Changing a nanobody against the CRISPR-associated protein Cas8b/Csh1

The target is type I-B CRISPR-associated protein Cas8b/Csh1 from Thermoplasmata, possibly a single domain of it: MEKQESRIESVKKFLDEYSVAFDAPAKKAVFLTGVLTKFLLDIQYVNRGSTPFRTKLHGLKLDEIRVKKLLPEIIEKLREYKSGYPWLEEITSQYLIEADNSGWNLSKDEISYYFTLGLNLGGIFKEKEENNEERGEEK

The starting nanobody, numbered sequentially rather than by an antibody scheme, is: EVQLVESGGGLVQAGGSLRLSCVASGITLSKNPMAWYRQPPGNERDWVATIYRDDTVYADSVKGRFTVSRDNAKNTLYLQMNSLEPEDTATYYCWDFPNEIWGQGTLVTVSS

Co-folded model of the target and the binder:
Amino acid sequence: MEKQESRIESVKKFLDEYSVAFDAPAKKAVFLTGVLTKFLLDIQYVNRGSTPFRTKLHGLKLDEIRVKKLLPEIIEKLREYKSGYPWLEEITSQYLIEADNSGWNLSKDEISYYFTLGLNLGGIFKEKEENNEERGEEK
Amino acid sequence: EVQLVESGGGLVQAGGSLRLSCVASGITLSKNPMAWYRQPPGNERDWVATIYRDDTVYADSVKGRFTVSRDNAKNTLYLQMNSLEPEDTATYYCWDFPNEIWGQGTLVTVSS
């Protein structure tokens, strides 16, 4: 399977399919930052049996400034586990730039909503782990 | 006019099993992301699991114990809960994106 191309297209297809919900670059950027956070939390859990980054996030309402600081921190933390998702990091950064150019115009509640949405749905964009059906498909 | 109706909750001893159902009307379950959430007494709602098409993902606290499935012919989402612990005590809700519809919930009480 074409993993990297399929994953990029899967994300773009999802955002397009639900374009009413993702009608601004800032919404996409915050959502994808949440997806990256989910990926980090999963790696932390596998490596440590706990998710210290989740504790850092607990109870906080995010705003524009915190989201912008959060993305590079997530990337750095992923590298501590010798991990990274360059395809998703690049797309997320592109939407952040677009959001800055057009103005965020999102409330803290909207930012929290899209971040949490990315956190809770983000797993749908990961590679399936050891859930191998036969690769031969029925015809 | 989307509606989600949860059922199957009840009282169960620790270590036991329970199967929750969420019947949908006004939407076709096989297309949208759907999720289970739970709200422990006196606490906020916590995410439990998400299903989208054939992909399922679980919160760390329930991995290996809970399984999400759906029956498209019955337009029903299921949550099979095994090895239940007192900490699983909560009202369980199903939810769909993008409509953001919540059901009324079904209470699960796990006794020690």

Every structure and binding outcome here is a computational prediction, and none comes from an assay.

The first trial concerns p.Thr50Ala/p.Tyr52Asp/p.Tyr58Lys, and predicted binding worsens sharply against the starting design, the initial parent. In the parent's CDR2, Thr50 hydrogen-bonds to the backbone of target Asn120, Tyr52 lies against target Phe14 and Ile124 and hydrogen-bonds to Glu17, and Tyr58 grazes target Lys38. The variant cannot be placed reliably. Aspartate would replace a ring with a negative charge near target Glu17, a plausible cost, though the changes are not tested separately.

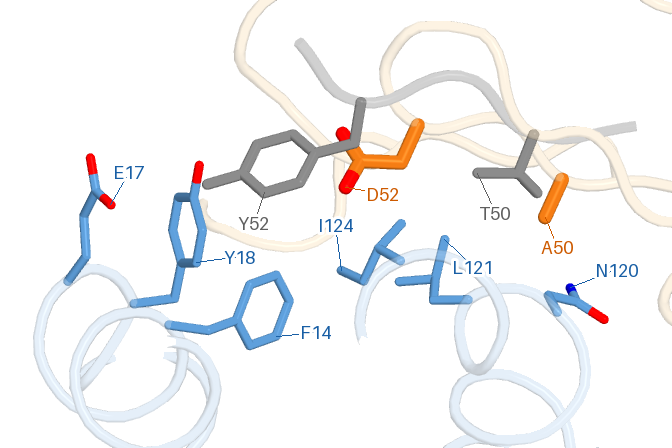
Binder changes p.Tyr52Asp/p.Thr50Ala near target Phe14, Glu17 and Asn120, with old side chains gray, new ones orange and target residues blue. Throughout, dashed lines are the polar contacts of just the one model drawn; the text counts only contacts that most of the models share.

In the presence of p.Tyr52Ile/p.Val57Met/p.Tyr58Gly, modelled binding appears greatly diminished, with no dependable placement. Isoleucine cannot make the hydrogen bond from binder Tyr52 to target Glu17, methionine lengthens a side chain resting on target Gly123, and glycine may loosen CDR2. Any of these could contribute.

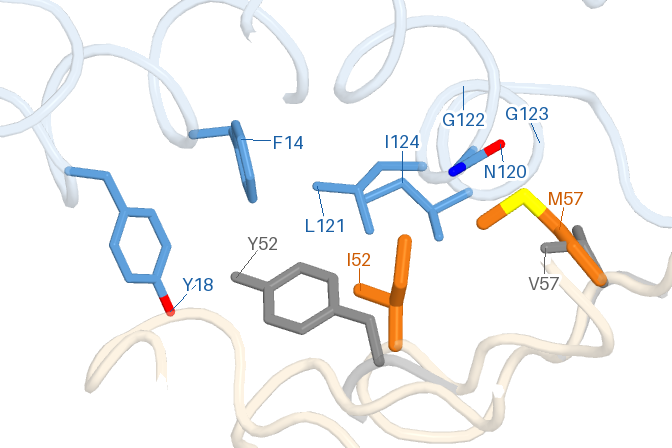
p.Tyr52Ile/p.Val57Met laid onto the parent's pose, near target Phe14, Gly123 and Ile124.

The predicted effect of p.Phe97Leu is that binding gets much weaker. Phe97, in the binder's CDR3, nestles among target Phe14, Tyr18, Ala21, Phe22 and Leu117. The variant's position is uncertain, but leucine presumably fills too little of this hydrophobic patch in this parent.

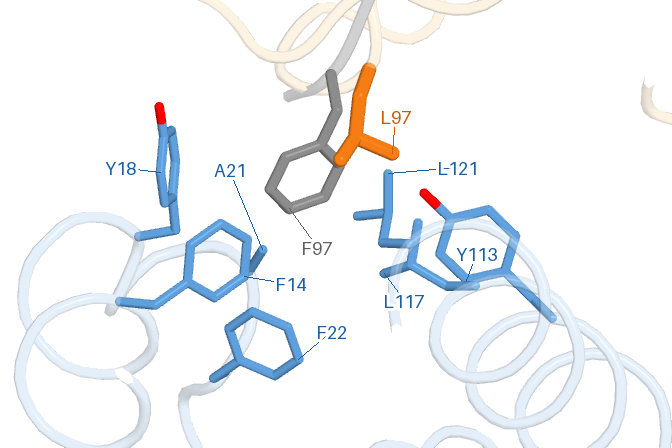
p.Phe97Leu laid onto the parent's pose, among target Phe14, Tyr18, Phe22 and Leu117.

As for the p.Phe97Pro variant, it is predicted to bind far worse, again without a trustworthy arrangement. Proline offers the same patch even less surface and constrains the CDR3 backbone.

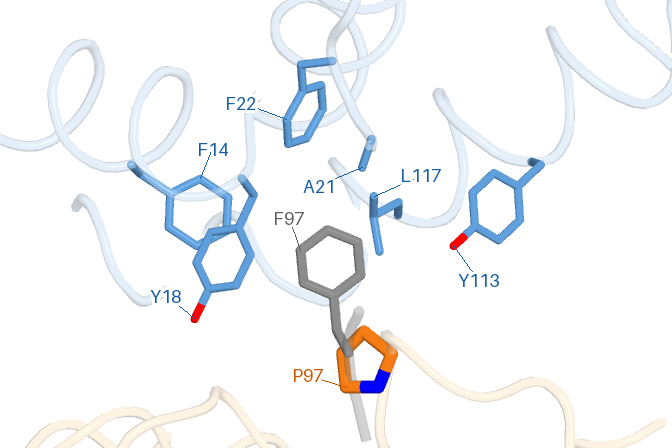
p.Phe97Pro laid onto the parent's pose, among target Tyr18, Ala21, Phe22 and Leu117.

With p.Pro33Leu/p.Thr56Ile/p.Pro98Lys, predicted binding improves, and this variant becomes the parent. In CDR1, Leu33 keeps proline's contacts with target Phe14, Tyr18 and Leu121 and adds a backbone hydrogen bond to Tyr18. Unlike proline, leucine has a backbone NH to donate, which may explain the bond. Binder Lys98 still leans on target Tyr18, and position 56 makes no lasting contact. Binder Tyr52 settles against target Glu17, while hydrogen bonds from binder Lys31 and Asn32 to target Tyr18, and from binder Tyr37 to target Asn120, disappear. The gain belongs to the combination.

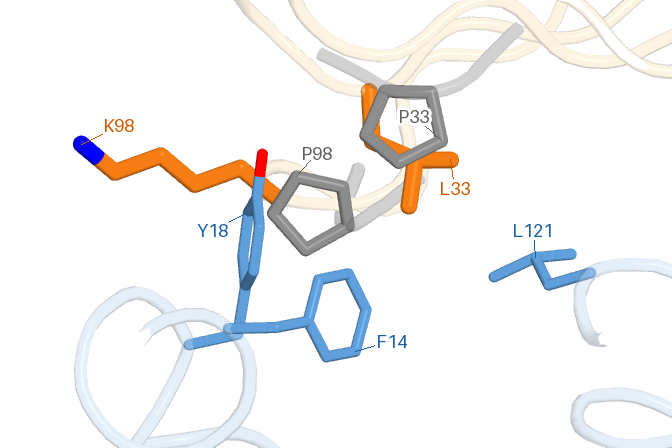
p.Pro33Leu/p.Pro98Lys beside target Phe14, Tyr18 and Leu121.

In the presence of p.Arg53Gln/p.Ile56Pro/p.Val57Ile, modelled binding appears diminished. Binder Arg53 forms a salt bridge with target Glu17, albeit near the like-charged Lys13, whereas glutamine only brushes Glu17. Binder Ile57 adds target Leu121 to valine's contacts with Gly123 and Ile124, and Pro56 stays off the interface. The lost charge pair may outweigh the extra packing, or proline may strain the loop.

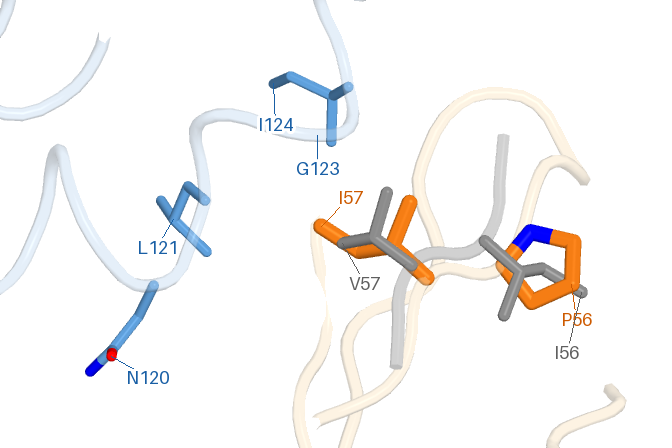
p.Val57Ile/p.Ile56Pro near target Leu121, Gly123 and Ile124.

The predicted effect of p.Asp54Gln/p.Asp55Tyr/p.Phe97Met is that binding gets far weaker, and no convincing complex is found. Binder Asp54 has no stable partner, but tyrosine cannot keep the salt bridge from Asp55 to target Lys128, and flexible methionine replaces the ring on target Tyr18, Ala21, Phe22 and Leu117. Their shares of the loss are unknown.

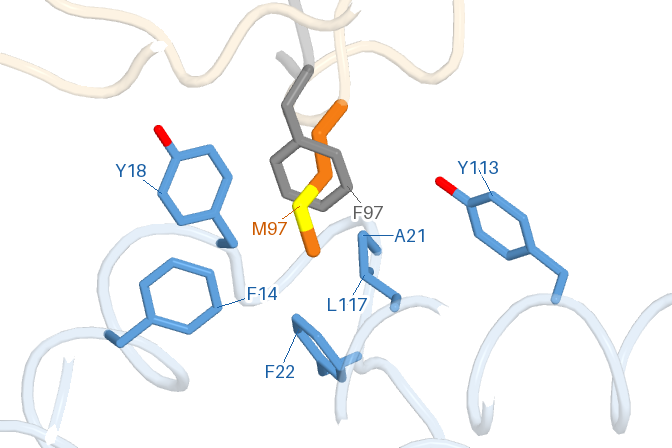
p.Phe97Met among target Tyr18, Ala21, Phe22 and Leu117.

Here is how p.Phe97Leu fares on the current parent: it is predicted to bind better, and it is carried forward. Leucine touches target Phe14 and Tyr18, giving up Ala21, Phe22 and Leu117. Binder Trp95 now covers target Leu117, while binder Thr50 eases off target Leu121. The same change was very costly before Leu33, Ile56 and Lys98 arrived, so its value depends on context. Perhaps Leu33, which shares this patch, makes a smaller neighbor the better fit.

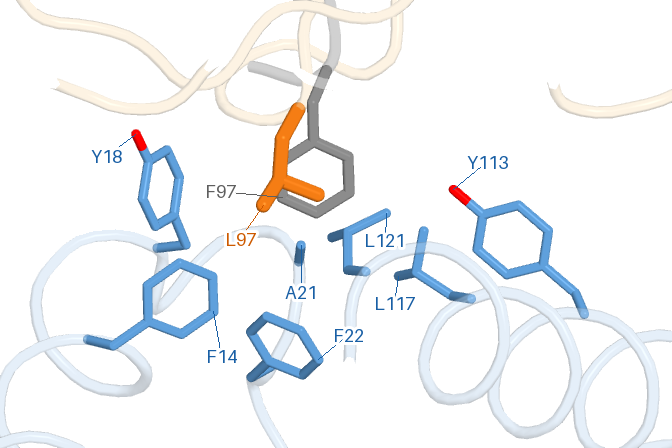
p.Phe97Leu among target Phe14, Tyr18, Leu117 and Leu121.

The next trial concerns p.Thr50Tyr/p.Tyr52Lys, and predicted binding worsens greatly, leaving the binder's location unresolved. Binder Thr50 only skims target Leu121 and Ile124, yet there may be no room for a ring. Lysine could pair with target Glu17, but lacks the flat face that binder Tyr52 presents to target Phe14, Tyr18 and Ile124.

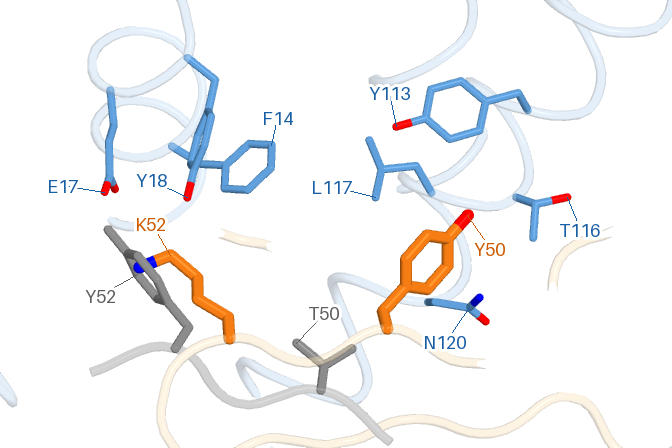
p.Tyr52Lys/p.Thr50Tyr near target Phe14, Glu17, Tyr18 and Asn120.

In the presence of p.Leu33Met/p.Tyr52Phe, modelled binding appears much diminished, with no reliable fit. Both changes look conservative, but phenylalanine lacks the hydroxyl for hydrogen bonding to target Glu17, and methionine alters the shape resting on target Phe14 and Leu121. Either could matter.

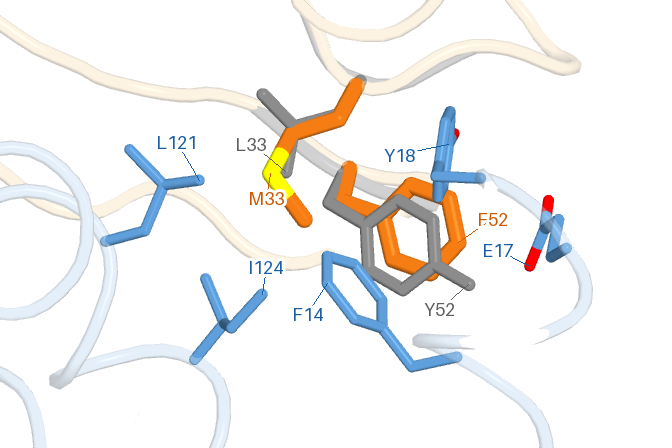
p.Tyr52Phe/p.Leu33Met laid onto the parent's pose, near target Phe14, Glu17 and Leu121.

The expected effect of p.Arg53Tyr/p.Trp95Phe/p.Leu97Ile is that binding gets far weaker. These changes remove the charge facing target Glu17, shrink the ring on target Leu117 and move a side-chain branch beside target Phe14 and Tyr18. The complex is too uncertain to show which matters most.

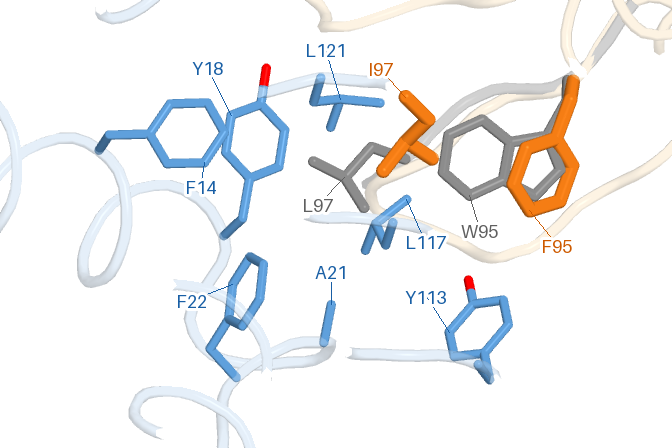
p.Leu97Ile/p.Trp95Phe laid onto the parent's pose, near target Phe14, Tyr18 and Leu117.

As for p.Leu33Val/p.Asp55Asn, this variant is predicted to bind much worse. Binder Val33 keeps leucine's partners and the backbone hydrogen bond, and Asn55 trades the salt bridge with target Lys128 for a hydrogen bond to the backbone of Ile124. The binder shifts: its Thr50 regains target Leu121, but its Tyr52 leaves target Tyr18 and its Val57 leaves target Ile124. Shorter valine may reseat the interface, though the contacts do not clearly explain so large a loss.

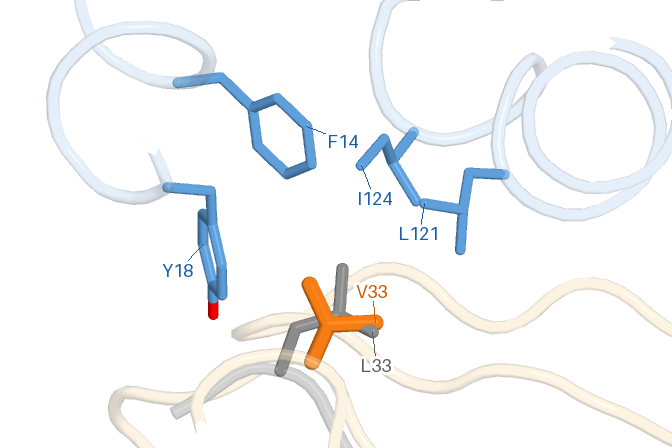
p.Leu33Val beside target Phe14, Tyr18 and Leu121.

With p.Leu33Phe, predicted binding worsens sharply, and no credible complex emerges. Binder Leu33 sits against target Phe14 and Leu121, where a rigid ring is probably too bulky. Hydrophobicity alone does not seem to suffice.

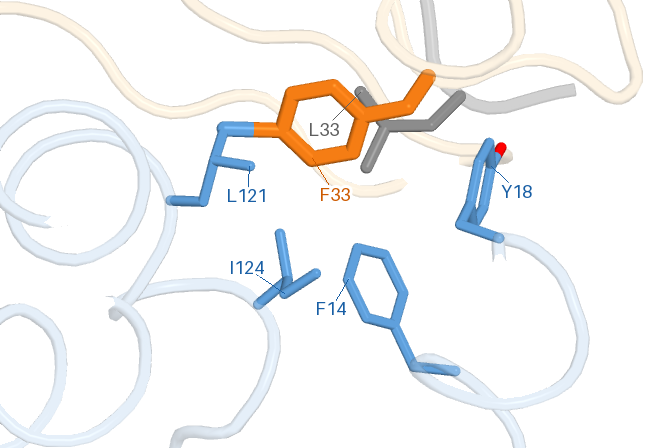
p.Leu33Phe laid onto the parent's pose, beside target Phe14, Tyr18 and Leu121.

In the presence of p.Asp55Lys/p.Val57Asp, modelled binding appears enhanced, making this the new parent. Binder Asp57 stays against target Gly123, lets go of Ile124 and forms a salt bridge with Lys38. Binder Lys55 gives up aspartate's bridge to target Lys128, instead lying along Ile124 and hydrogen-bonding to its backbone. Binder Tyr37 recovers its hydrogen bond to target Asn120, and binder Thr50 its contact with target Leu121. Asn55 makes much the same exchange as Lys55 in a far poorer variant, which hints that the new salt bridge helps, although neither change is tested alone.

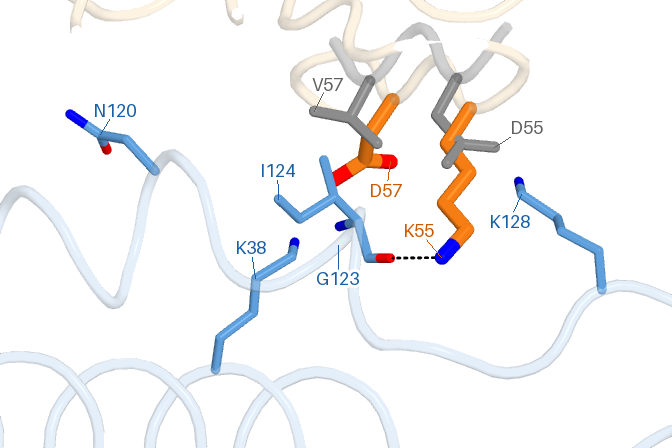
p.Val57Asp/p.Asp55Lys near target Lys38, Gly123, Ile124 and Lys128.

The computed effect of p.Tyr52Arg/p.Ile56Phe/p.Leu97Gly is that binding gets much weaker. Binder Arg52 keeps target Phe14 and Ile124 and forms a salt bridge with Glu17, but loses Tyr18, and binder Arg53 loses its own bridge to Glu17. Binder Phe56 reaches target Glu134, Arg135 and Gly136, in a charged tail that is probably mobile. Binder Gly97 hardly meets target Tyr18, and the hydrogen bond from binder Tyr37 to target Asn120 goes. The new contacts seem poor compensation for emptying the hydrophobic patch.

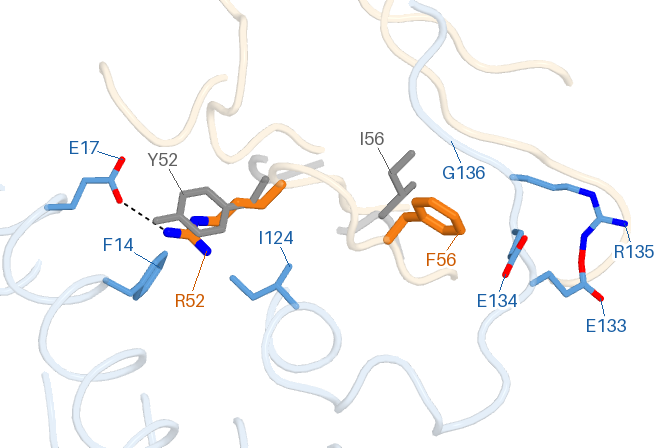
p.Tyr52Arg/p.Ile56Phe near target Phe14, Glu17, Ile124 and Glu134 to Gly136.

Here is how p.Leu33Lys fares: it is predicted to bind far worse, with no well-defined placement. Lysine would put a charge against target Phe14 and Leu121, where shedding its water is likely to be costly.

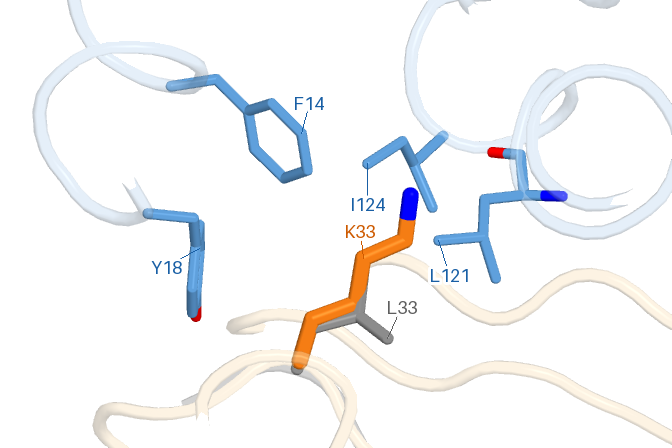
p.Leu33Lys laid onto the parent's pose, beside target Phe14, Tyr18 and Leu121.

With p.Leu33Met/p.Asp57Arg/p.Lys98Tyr, predicted binding worsens greatly, and the binder docks differently. Its Arg57 abandons target Lys38 and Gly123 for Phe14, Glu17 and Tyr18. Binder Met33 now rests on target Tyr18 and Leu117, and binder Tyr98 on target Tyr113 and Thr116. Reversing the charge that faces Lys38 may help dislodge the original arrangement.

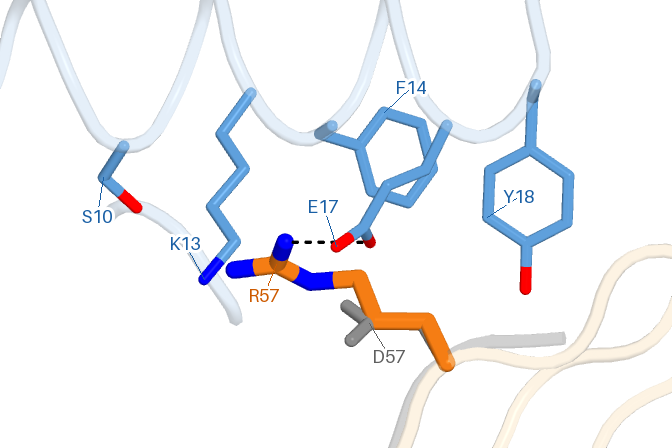
p.Asp57Arg with the parent laid onto the new pose, near target Phe14, Glu17 and Tyr18.

The best design overall carries p.Pro33Leu/p.Asp55Lys/p.Thr56Ile/p.Val57Asp/p.Phe97Leu/p.Pro98Lys. It is predicted to bind far better than the starting design, through a confidently modelled interface.

Its sequence is: EVQLVESGGGLVQAGGSLRLSCVASGITLSKNLMAWYRQPPGNERDWVATIYRDKIDYADSVKGRFTVSRDNAKNTLYLQMNSLEPEDTATYYCWDLKNEIWGQGTLVTVSS

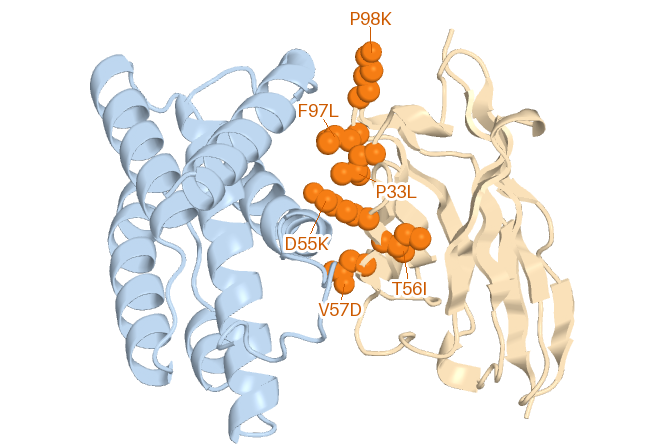
The whole final complex, with the target pale blue, the binder pale orange and side chains that differ from the start as orange spheres.

The predictions favor a binder that covers the target's hydrophobic patch of Phe14, Tyr18, Leu117 and Leu121 with closely fitted side chains. Leucine suits binder position 33, with its backbone bonded to target Tyr18, while phenylalanine and lysine there each fare badly. Binder Trp95 covers target Leu117, and position 97 prefers phenylalanine in the starting design but leucine once Leu33, Ile56 and Lys98 are present. Binder Tyr52 supplies both a ring and a hydrogen bond to target Glu17, and every variant replacing it does far worse, though always alongside other changes.

Around that core, the predictions favor complementary polar partners: binder Arg53 for target Glu17, Asp57 for target Lys38, Lys55 for the backbone of target Ile124, Tyr37 for target Asn120 and Glu100 for target Tyr113. They argue against extra bulk or charge at position 33, stripping the side chain from position 97, and assuming that a change behaves the same way in every parent.